The target was a FeoA-like domain from Halothiobacillus, a member of a protein family associated with ferrous iron transport. Its binding site was a stretch of beta strands and loops flanked by helices, and the binder was a helical miniprotein of 84 residues. Every structure and binding effect described here was computed, not measured.

Target sequence: MLALSQLLSRSDTPAMPHTSSQHSHAPSASFGIGLAVRGSHVRVVGLTGEHPALAKRLEGMGIHAGSELEILQREGGALIVRIGSSRVALGAGMVHKIVVTAQS

Starting binder: SLNGEELEEIIRRLLRRGMGEDSLALVRIIARAIEELKRMKESGASEEDIEDQKIFIRSVIEQAYETYPEEAKELEREYREVAN

Modelled complex:
Amino acid sequence: MLALSQLLSRSDTPAMPHTSSQHSHAPSASFGIGLAVRGSHVRVVGLTGEHPALAKRLEGMGIHAGSELEILQREGGALIVRIGSSRVALGAGMVHKIVVTAQS
Amino acid sequence: SLNGEELEEIIRRLLRRGMGEDSLALVRIIARAIEELKRMKESGASEEDIEDQKIFIRSVIEQAYETYPEEAKELEREYREVAN
């Protein structure tokens, strides 16, 4: 639960070599889950800052750092995702705060 | 079941309160999921699929209660009419 917030805090900034170009080509590149396209798979990296109540809520839904989610549907700012055999609706407030990487 | 007029009335009420499209997303998700539950029961979907749909609907209604409890209560009533 706090691991999502701690992971993001520890891994955000240091020593990222974006010097030569604006490419986001490395597997370490992360983005907000709201940018994920329908049908894609993403892996949760963490949250955009410290959100202990949200982290606890996501844990209750089975979502933690390292969780693999499939993007099933977008509705406004909300997403419906699959984790394992379950579907979860993520309201816009959650979507704005969740950081992921692309999964192949 | 939640017909189109009932859904529009809920949406109009929320819009009059100044709710944005992001807040309305859960209403639309719940309404569509209730309609799908009705179709699943009418088409003879498996008990496992029906229970999964019920679990999903209840979880989204719980989220809706945090933002618009009156409308969540209306949606919950409509859900119960289909789920029985």
């Amino acid at each position: 639960m706090l691991a999502l917030s701690q992971l993001l805090s520890r891994s955000d900034t240091p020593a990222m070599p974006h010097t030569s170009s604006q490419h986001s080509h490395a597997p370490s590149a992360s983005f907000g889950i709201g940018l994920a396209v329908r049908g894609s798979h993403v892996r949760v990296v963490g949250l955009t800052g410290e959100h202990p109540a949200l982290a606890k809520r996501l844990e209750g839904m089975g979502i933690h750092a390292g969780s693999e989610l499939e993007i099933l549907q977008r509705e406004g700012g909300a997403l419906i995702v699959r984790i394992g055999s379950s579907r979860v609706a993520l309201g816009a407030g959650m979507v704005h705060k969740i950081v992921v990487t692309a999964q192949s | 079941s939640l017909n189109g007029e009932e859904l529009e009335e809920i949406i109009r009420r929320l819009l009059r309160r100044g709710m944005g499209e992001d807040s309305l997303a859960l209403v639309r998700i719940i309404a569509r999921a209730i309609e799908e539950l009705k179709r699943m029961k009418e088409s003879g979907a498996s008990e496992e699929d029906i229970e999964d749909q019920k679990i999903f609907i209840r979880s989204v209604i719980e989220q809706a209660y945090e933002t618009y409890p009156e409308e969540a209560k209306e949606l919950e009533r409509e859900y119960r009419e289909v789920a029985n």

The target's strands offered a nonpolar patch around I80, V88 and A89, bordered by the charged side chains of E75 and R87. A loop carrying G76 and G77 lay nearby, and helices contributed R57, M61, A92 and M94.

The starting binder met this surface with its second and third helices. Helix 2 gathered A25, R28, I29 and R32 around the target's E75, while helix 3 laid F56 on the nonpolar patch. This design was the first baseline, meaning the best design so far, on which each candidate was built and against which it was judged.

## Candidate 1: D52K/V60S

In helix 3, the binder's D52 grazed the target's R87, and V60 rested against the target's A89. Under D52K/V60S, the predicted affinity moved upward.

K52 only brushed the target's S85, S60 made light contact with A89, and the binder's E66 gained packing against the target's R57. A smaller residue at position 60 may have let the helix settle closer, though neither change was tested alone. Both entered the baseline.

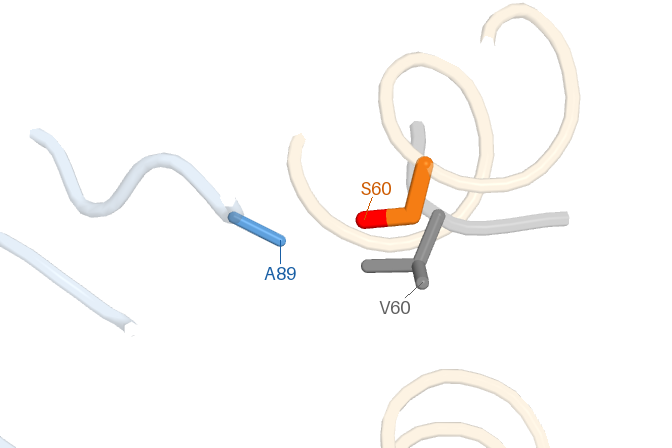
V60S beside the target's A89, with the old side chain in gray, the new one in orange and the target in blue. In every panel, a dashed line is a polar contact in that particular model; a bond that most other predictions lack is treated as absent in the text.

## Candidate 2: Q53E/F56H

The binder's Q53 hydrogen-bonded to the target's R87, and F56 lay across the target's I80, R87, V88 and A89. As a result of Q53E/F56H, predicted affinity decreased sharply.

No reliable binding pose emerged. Histidine is smaller and more polar than phenylalanine and probably covered the patch poorly, although Q53E may have contributed.

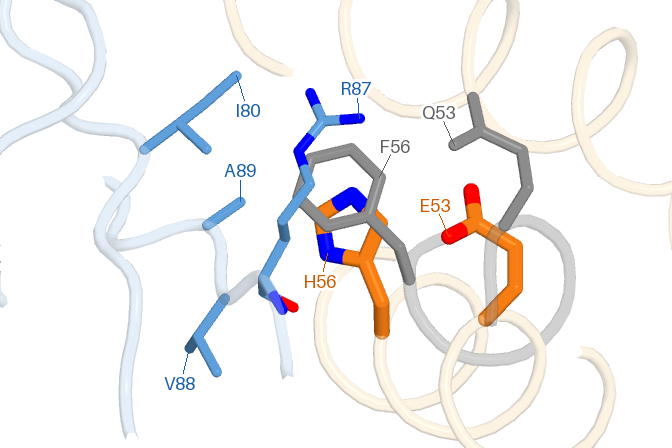
F56H and Q53E with the target's I80, R87, V88 and A89.

## Candidate 3: R28H/R32P

Both binder arginines engaged the target's E75, R28 by packing and R32 through a salt bridge. The R28H/R32P change seemed to hurt predicted binding badly.

H28 still leaned on E75, but P32 had no stable partner, and the binder's E66 lost its packing on the target's R57. Proline removed a positive charge and, lacking a backbone NH, may also have disrupted the helix.

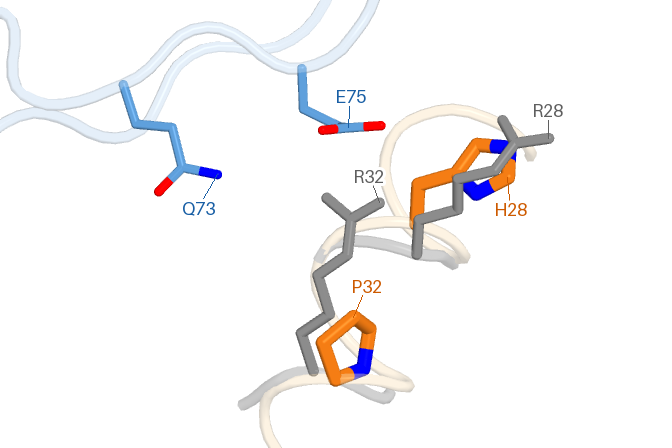
R28H and R32P near the target's Q73 and E75.

## Candidate 4: D22S/F56Y

In the baseline, the binder's D22 sat against the target's A92, and F56 covered the nonpolar patch. Under D22S/F56Y, the modelled affinity moved steeply downward.

S22 just reached the target's G77. Y56 kept the target's R87, V88 and A89 but lost I80, perhaps because its hydroxyl was awkward to bury. A new salt bridge from the binder's R28 to the target's E75 did not compensate.

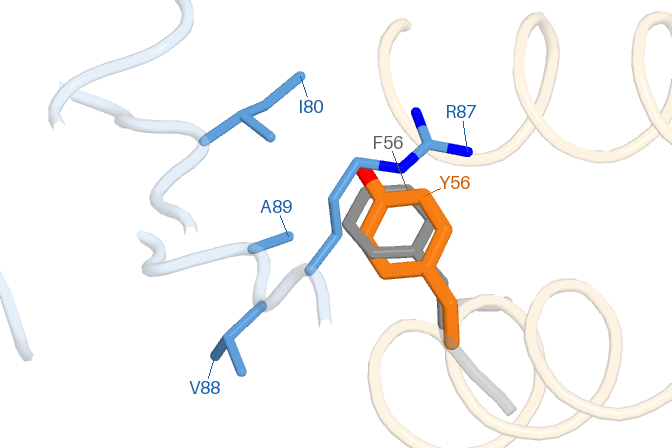
F56Y against the target's I80, R87, V88 and A89.

## Candidate 5: F56I/E66N

Along with F56 on the patch, this candidate changed the binder's E66, which packed against the target's R57 and formed a salt bridge with it. As a result of F56I/E66N, expected affinity fell a long way.

The binder could not be placed with confidence. Isoleucine is nonpolar, but its branched shape may have been a poor substitute for a flat ring.

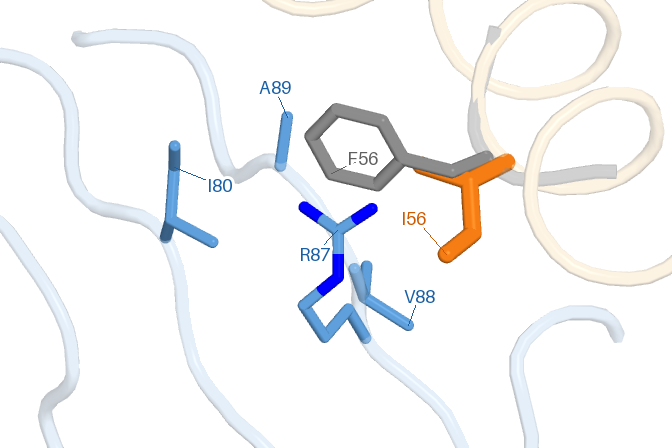
F56I overlaid on the baseline pose, with the target's I80, R87, V88 and A89.

## Candidate 6: A25P/R32Y

The binder's A25 rested on the target's E75, whose charge was paired with the binder's R32. The A25P/R32Y change appeared to do serious harm to predicted binding.

P25 touched the target's E75 and G76, Y32 made no lasting contact, and the binder's R28 traded packing on E75 for a salt bridge. Strain from a helical proline and the loss of R32 were both plausible causes.

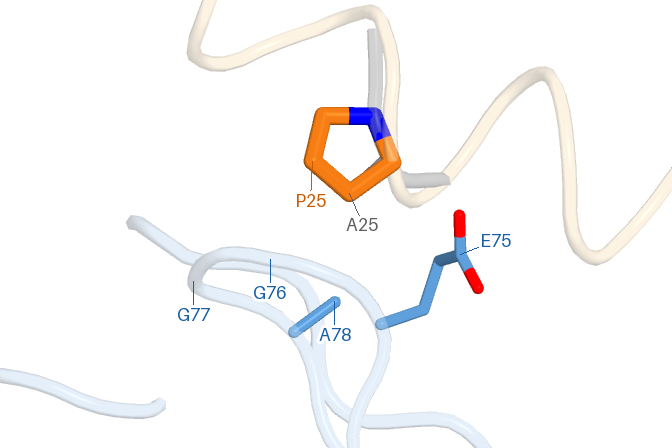
A25P beside the target's E75, G76, G77 and A78.

## Candidate 7: F56D/Q63V

The binder's F56 occupied the patch, while Q63 packed against the target's M61 and M94 and hydrogen-bonded to the backbone of A89 and G91. Under F56D/Q63V, the computed affinity dropped far below the baseline.

There was no dependable pose. Aspartate would put a charge on a nonpolar surface, and valine's side chain cannot form hydrogen bonds, so either could have been responsible.

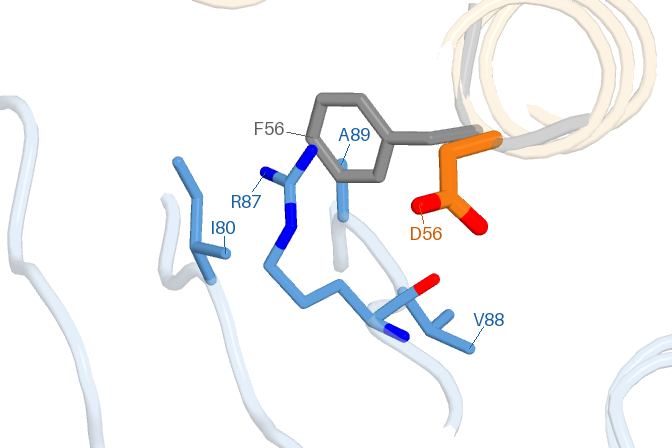
F56D superimposed on the baseline pose, near the target's I80, R87, V88 and A89.

## Candidate 8: A25G/E66L

The binder's A25 lay against the target's E75, and E66 held its salt bridge to the target's R57. As a result of A25G/E66L, predicted affinity increased.

G25 only skimmed the target's E75 and A78, and L66 packed against R57 without the charge pairing. Elsewhere, the binder's D22 gained a backbone-to-backbone hydrogen bond with the target's G77, and L26 settled onto the target's G91. Removing a methyl group may have let helix 2 approach these loops, though the gain belonged to the pair. Both changes were carried forward.

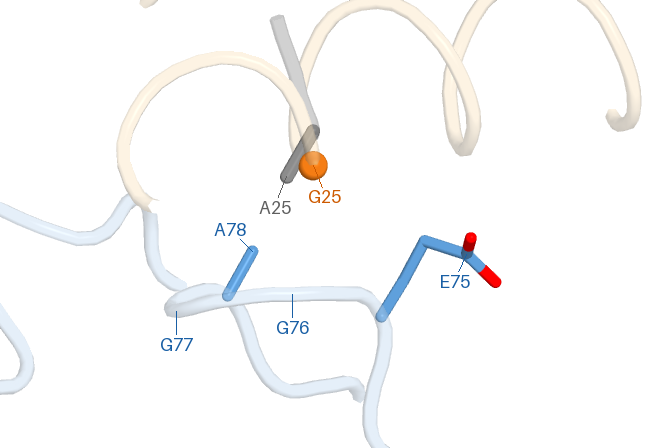
A25G next to the target's E75, G76, G77 and A78.

## Candidate 9: R28Y/S60L

In the new baseline, the binder's R28 leaned on the target's E75, and S60 lightly touched the target's A89. The R28Y/S60L change seemed to weaken modelled binding greatly.

Y28 had no steady contact, L60 pressed on A89, and the binder shifted. Its K52 and S59 gained hydrogen bonds to the target, but D22's backbone bond, L26's packing and R32's salt bridge disappeared. The bulkier leucine may have levered helix 2 out of position.

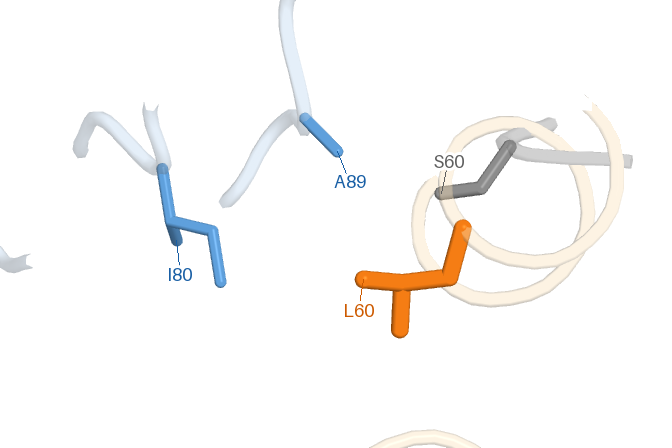
S60L with the target's I80 and A89.

## Candidate 10: G25T/S59D

Both binder residues made only glancing contact, G25 with the target's E75 and A78, and S59 with its M61. Under G25T/S59D, the predicted affinity moved sharply downward.

T25 packed against E75, and D59 found no stable partner. The binder's D22 now rested on the target's A92 but lost its backbone-to-backbone bond, while L26 and R28 lost their packing. This suggested that a side chain at position 25 held helix 2 away.

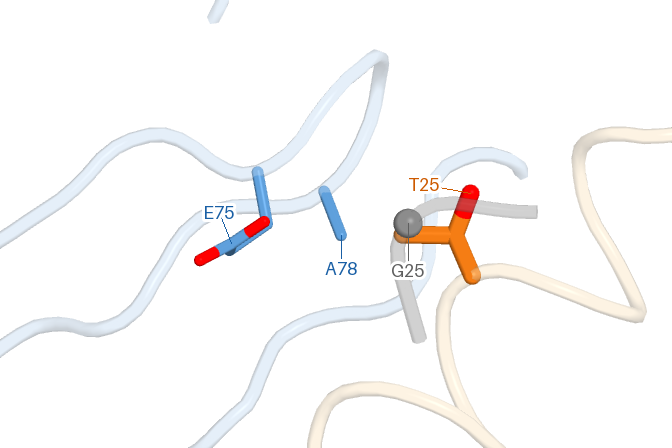
G25T beside the target's E75 and A78.

## Candidate 11: D22L/F56N

The binder's D22 hydrogen-bonded to the target's G77 through both backbone and side chain, and F56 filled the patch. As a result of D22L/F56N, computed affinity decreased steeply.

No convincing pose was found. Leucine lacks aspartate's hydrogen-bonding group and asparagine lacks the nonpolar ring, so both helices probably lost some grip.

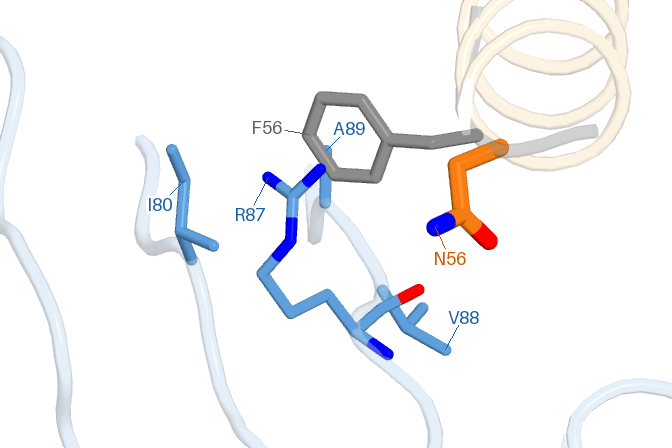
F56N placed on the baseline pose, with the target's I80, R87, V88 and A89.

## Candidate 12: Q53F/Q63W

These binder glutamines made hydrogen bonds to the target, Q53 to R87 and Q63 to the backbone of A89 and G91. The Q53F/Q63W change seemed to cost a great deal of predicted affinity.

The binder's placement became uncertain. The large aromatic side chains probably could not reproduce those bonds, and may have crowded the interface.

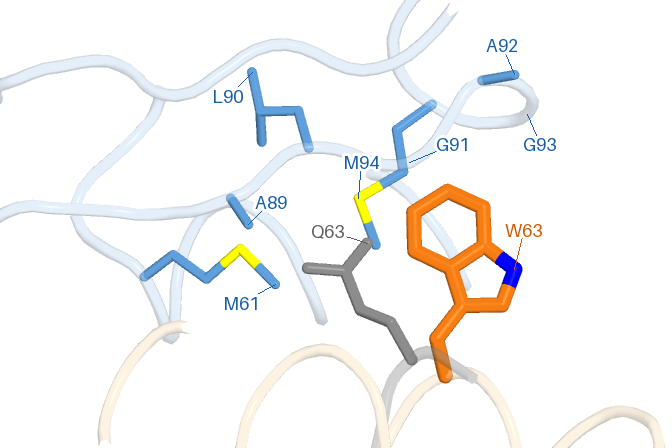
Q63W overlaid on the baseline pose, near the target's M61, A89, G91 and M94.

## Candidate 13: R28N/L66V

The binder's R28 lay along the target's E75, and L66 along its R57. Under R28N/L66V, the expected affinity moved a long way down.

N28 still packed on E75, but V66 hardly reached R57. The binder's I29 picked up the target's A89, while D22 lost its backbone-to-backbone bond. Shorter reach, or less positive charge near E75, might explain the drop.

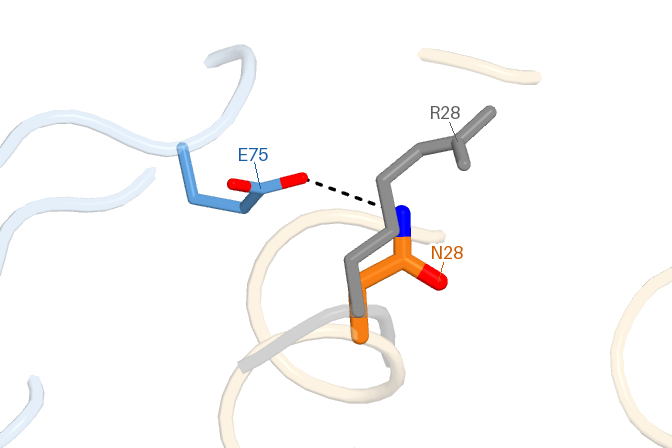
R28N next to the target's E75.

## Candidate 14: G25I/S60I

The binder's small G25 and S60 only brushed the target, the first at E75 and A78 and the second at A89. As a result of G25I/S60I, predicted affinity fell heavily.

The complex had no trustworthy pose. Branched side chains at both positions probably kept the helices from approaching the target.

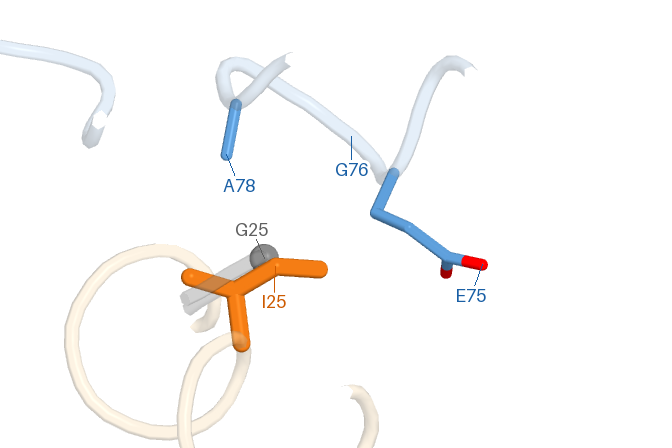
G25I laid onto the baseline pose, with the target's E75, G76 and A78.

## Candidate 15: D22N/Q53D

The binder's D22 hydrogen-bonded to the target's G77, and Q53 to its R87. The D22N/Q53D change seemed to do almost nothing to predicted affinity, and the baseline stayed as it was.

N22 kept the backbone-to-backbone bond and packed against G77, while D53 formed a salt bridge with R87. Both positions apparently tolerated these polar substitutes, though opposing effects could have cancelled.

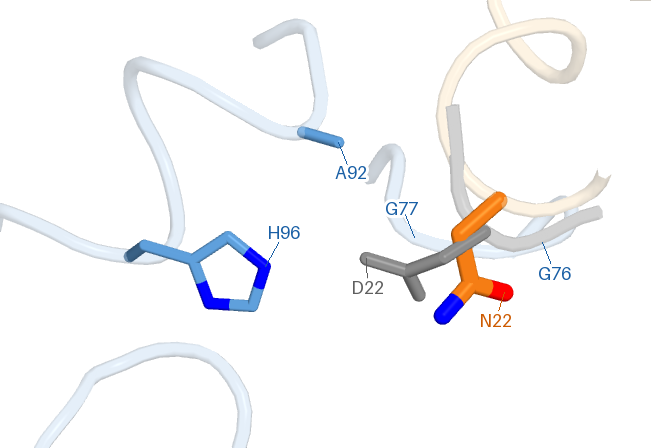
D22N among the target's G76, G77, A92 and H96.

## Candidate 16: I29M/R32H

The binder's I29 nestled against the target's E75 and I80, and R32 formed its salt bridge with E75. Under I29M/R32H, the modelled affinity moved strongly downward.

M29 spread over the target's R74, E75, A78, L79 and I80, but H32 made no consistent contact. Histidine is shorter than arginine and mostly neutral, and the broader packing apparently could not replace the salt bridge.

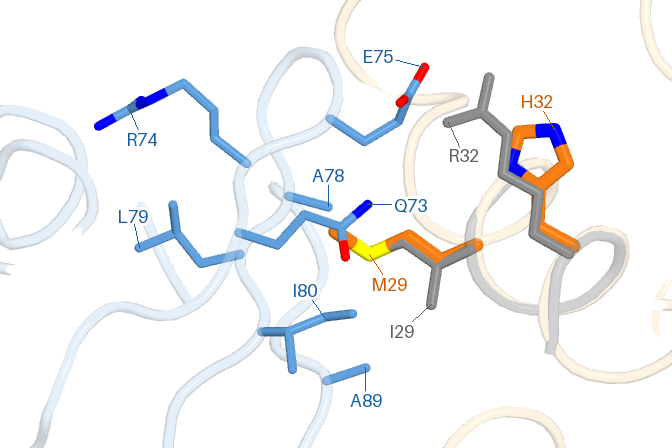
I29M and R32H with the target's R74, E75, A78, L79 and I80.

## Candidate 17: L26R/R28L

The binder's L26 rested on the target's G91, and R28 on its E75. As a result of L26R/R28L, computed affinity decreased greatly.

No pose was reliable enough to interpret. Arginine may have been too long and polar for the space at G91, while leucine removed a positive charge beside E75.

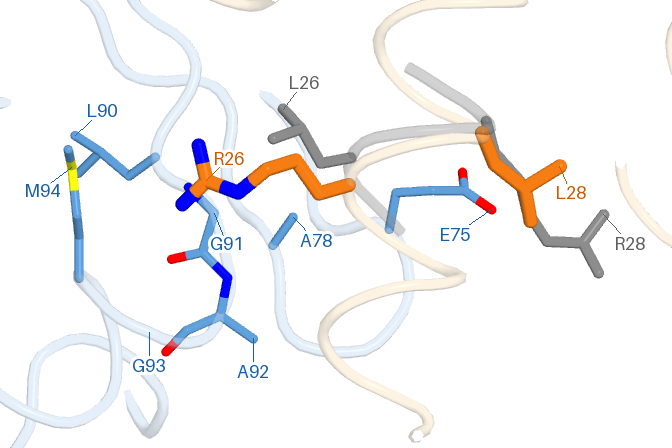
L26R and R28L superimposed on the baseline pose, near the target's E75, G91 and neighboring residues.

## Candidate 18: F56W/S59E

The binder's F56 covered the patch, and S59 grazed the target's M61. The F56W/S59E change appeared to hurt predicted binding severely.

The binder had no well-defined placement. Tryptophan may have been too large for the patch, but the added negative charge could also have mattered.

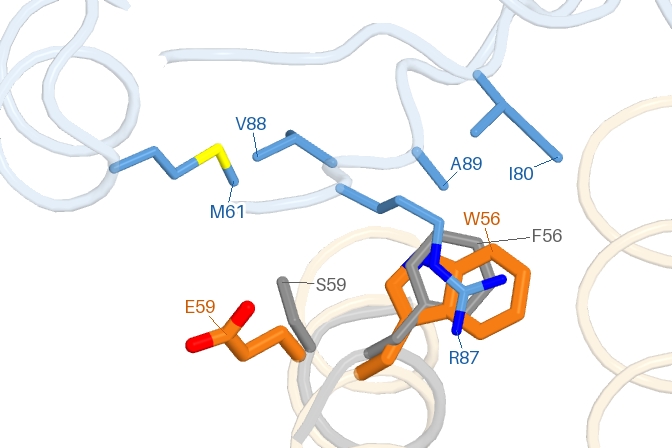
F56W and S59E with the target's M61, I80, R87, V88 and A89.

## Candidate 19: Q53E/F56W

The binder's Q53 and F56 both met the target's R87, and F56 also covered I80, V88 and A89. Under Q53E/F56W, the predicted affinity moved far downward.

E53 formed a salt bridge with R87, and W56 kept all of phenylalanine's partners except V88. These modest contact differences did not explain so large a loss.

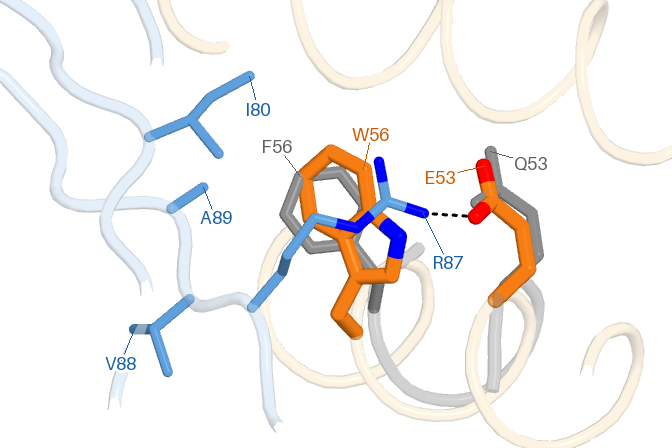
F56W and Q53E against the target's I80, R87, V88 and A89.

## The best design

Candidate 8 was the best overall. It carried A25G/D52K/V60S/E66L and was predicted to bind far better than the starting design, with a confidently modelled interface.

Final binder: SLNGEELEEIIRRLLRRGMGEDSLGLVRIIARAIEELKRMKESGASEEDIEKQKIFIRSSIEQAYLTYPEEAKELEREYREVAN

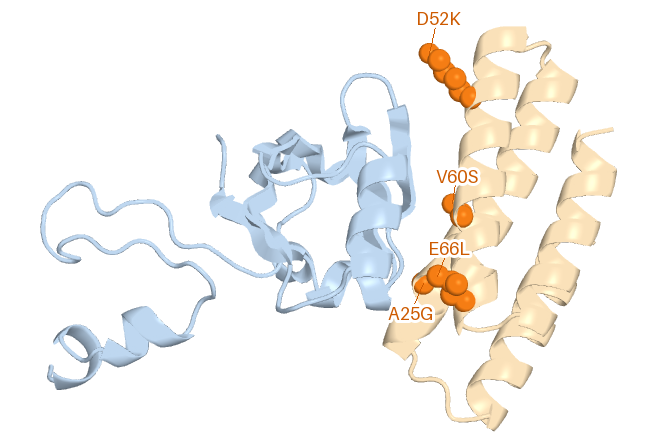
The final complex, with the target in pale blue, the binder in pale orange and the side chains that differ from the start as orange spheres.

## What this target wants

On the binder's helix 3, the predictions favored phenylalanine at position 56, lying across the target's I80, R87, V88 and A89. Every replacement fared far worse, even tyrosine and tryptophan, although each came with a second change. They also favored glutamine at 63 to hydrogen-bond with the target's backbone, and a polar residue at 53 to meet its R87. Leucine served at 66, so a salt bridge to the target's R57 appeared dispensable.

On helix 2, the predictions favored arginines at 28 and 32 beside the target's E75, with nonpolar L26 and I29 packing on its G91 and I80, respectively. Either aspartate or asparagine at 22 supported the backbone bond to the target's G77.

Small residues seemed to matter too, with glycine at binder position 25 and serine at 60 probably allowing a close fit. As far as paired changes could show, the things to avoid were bulk at those positions, proline in helix 2, acidic residues at 59, and giving up F56 or R32 in exchange for new contacts nearby.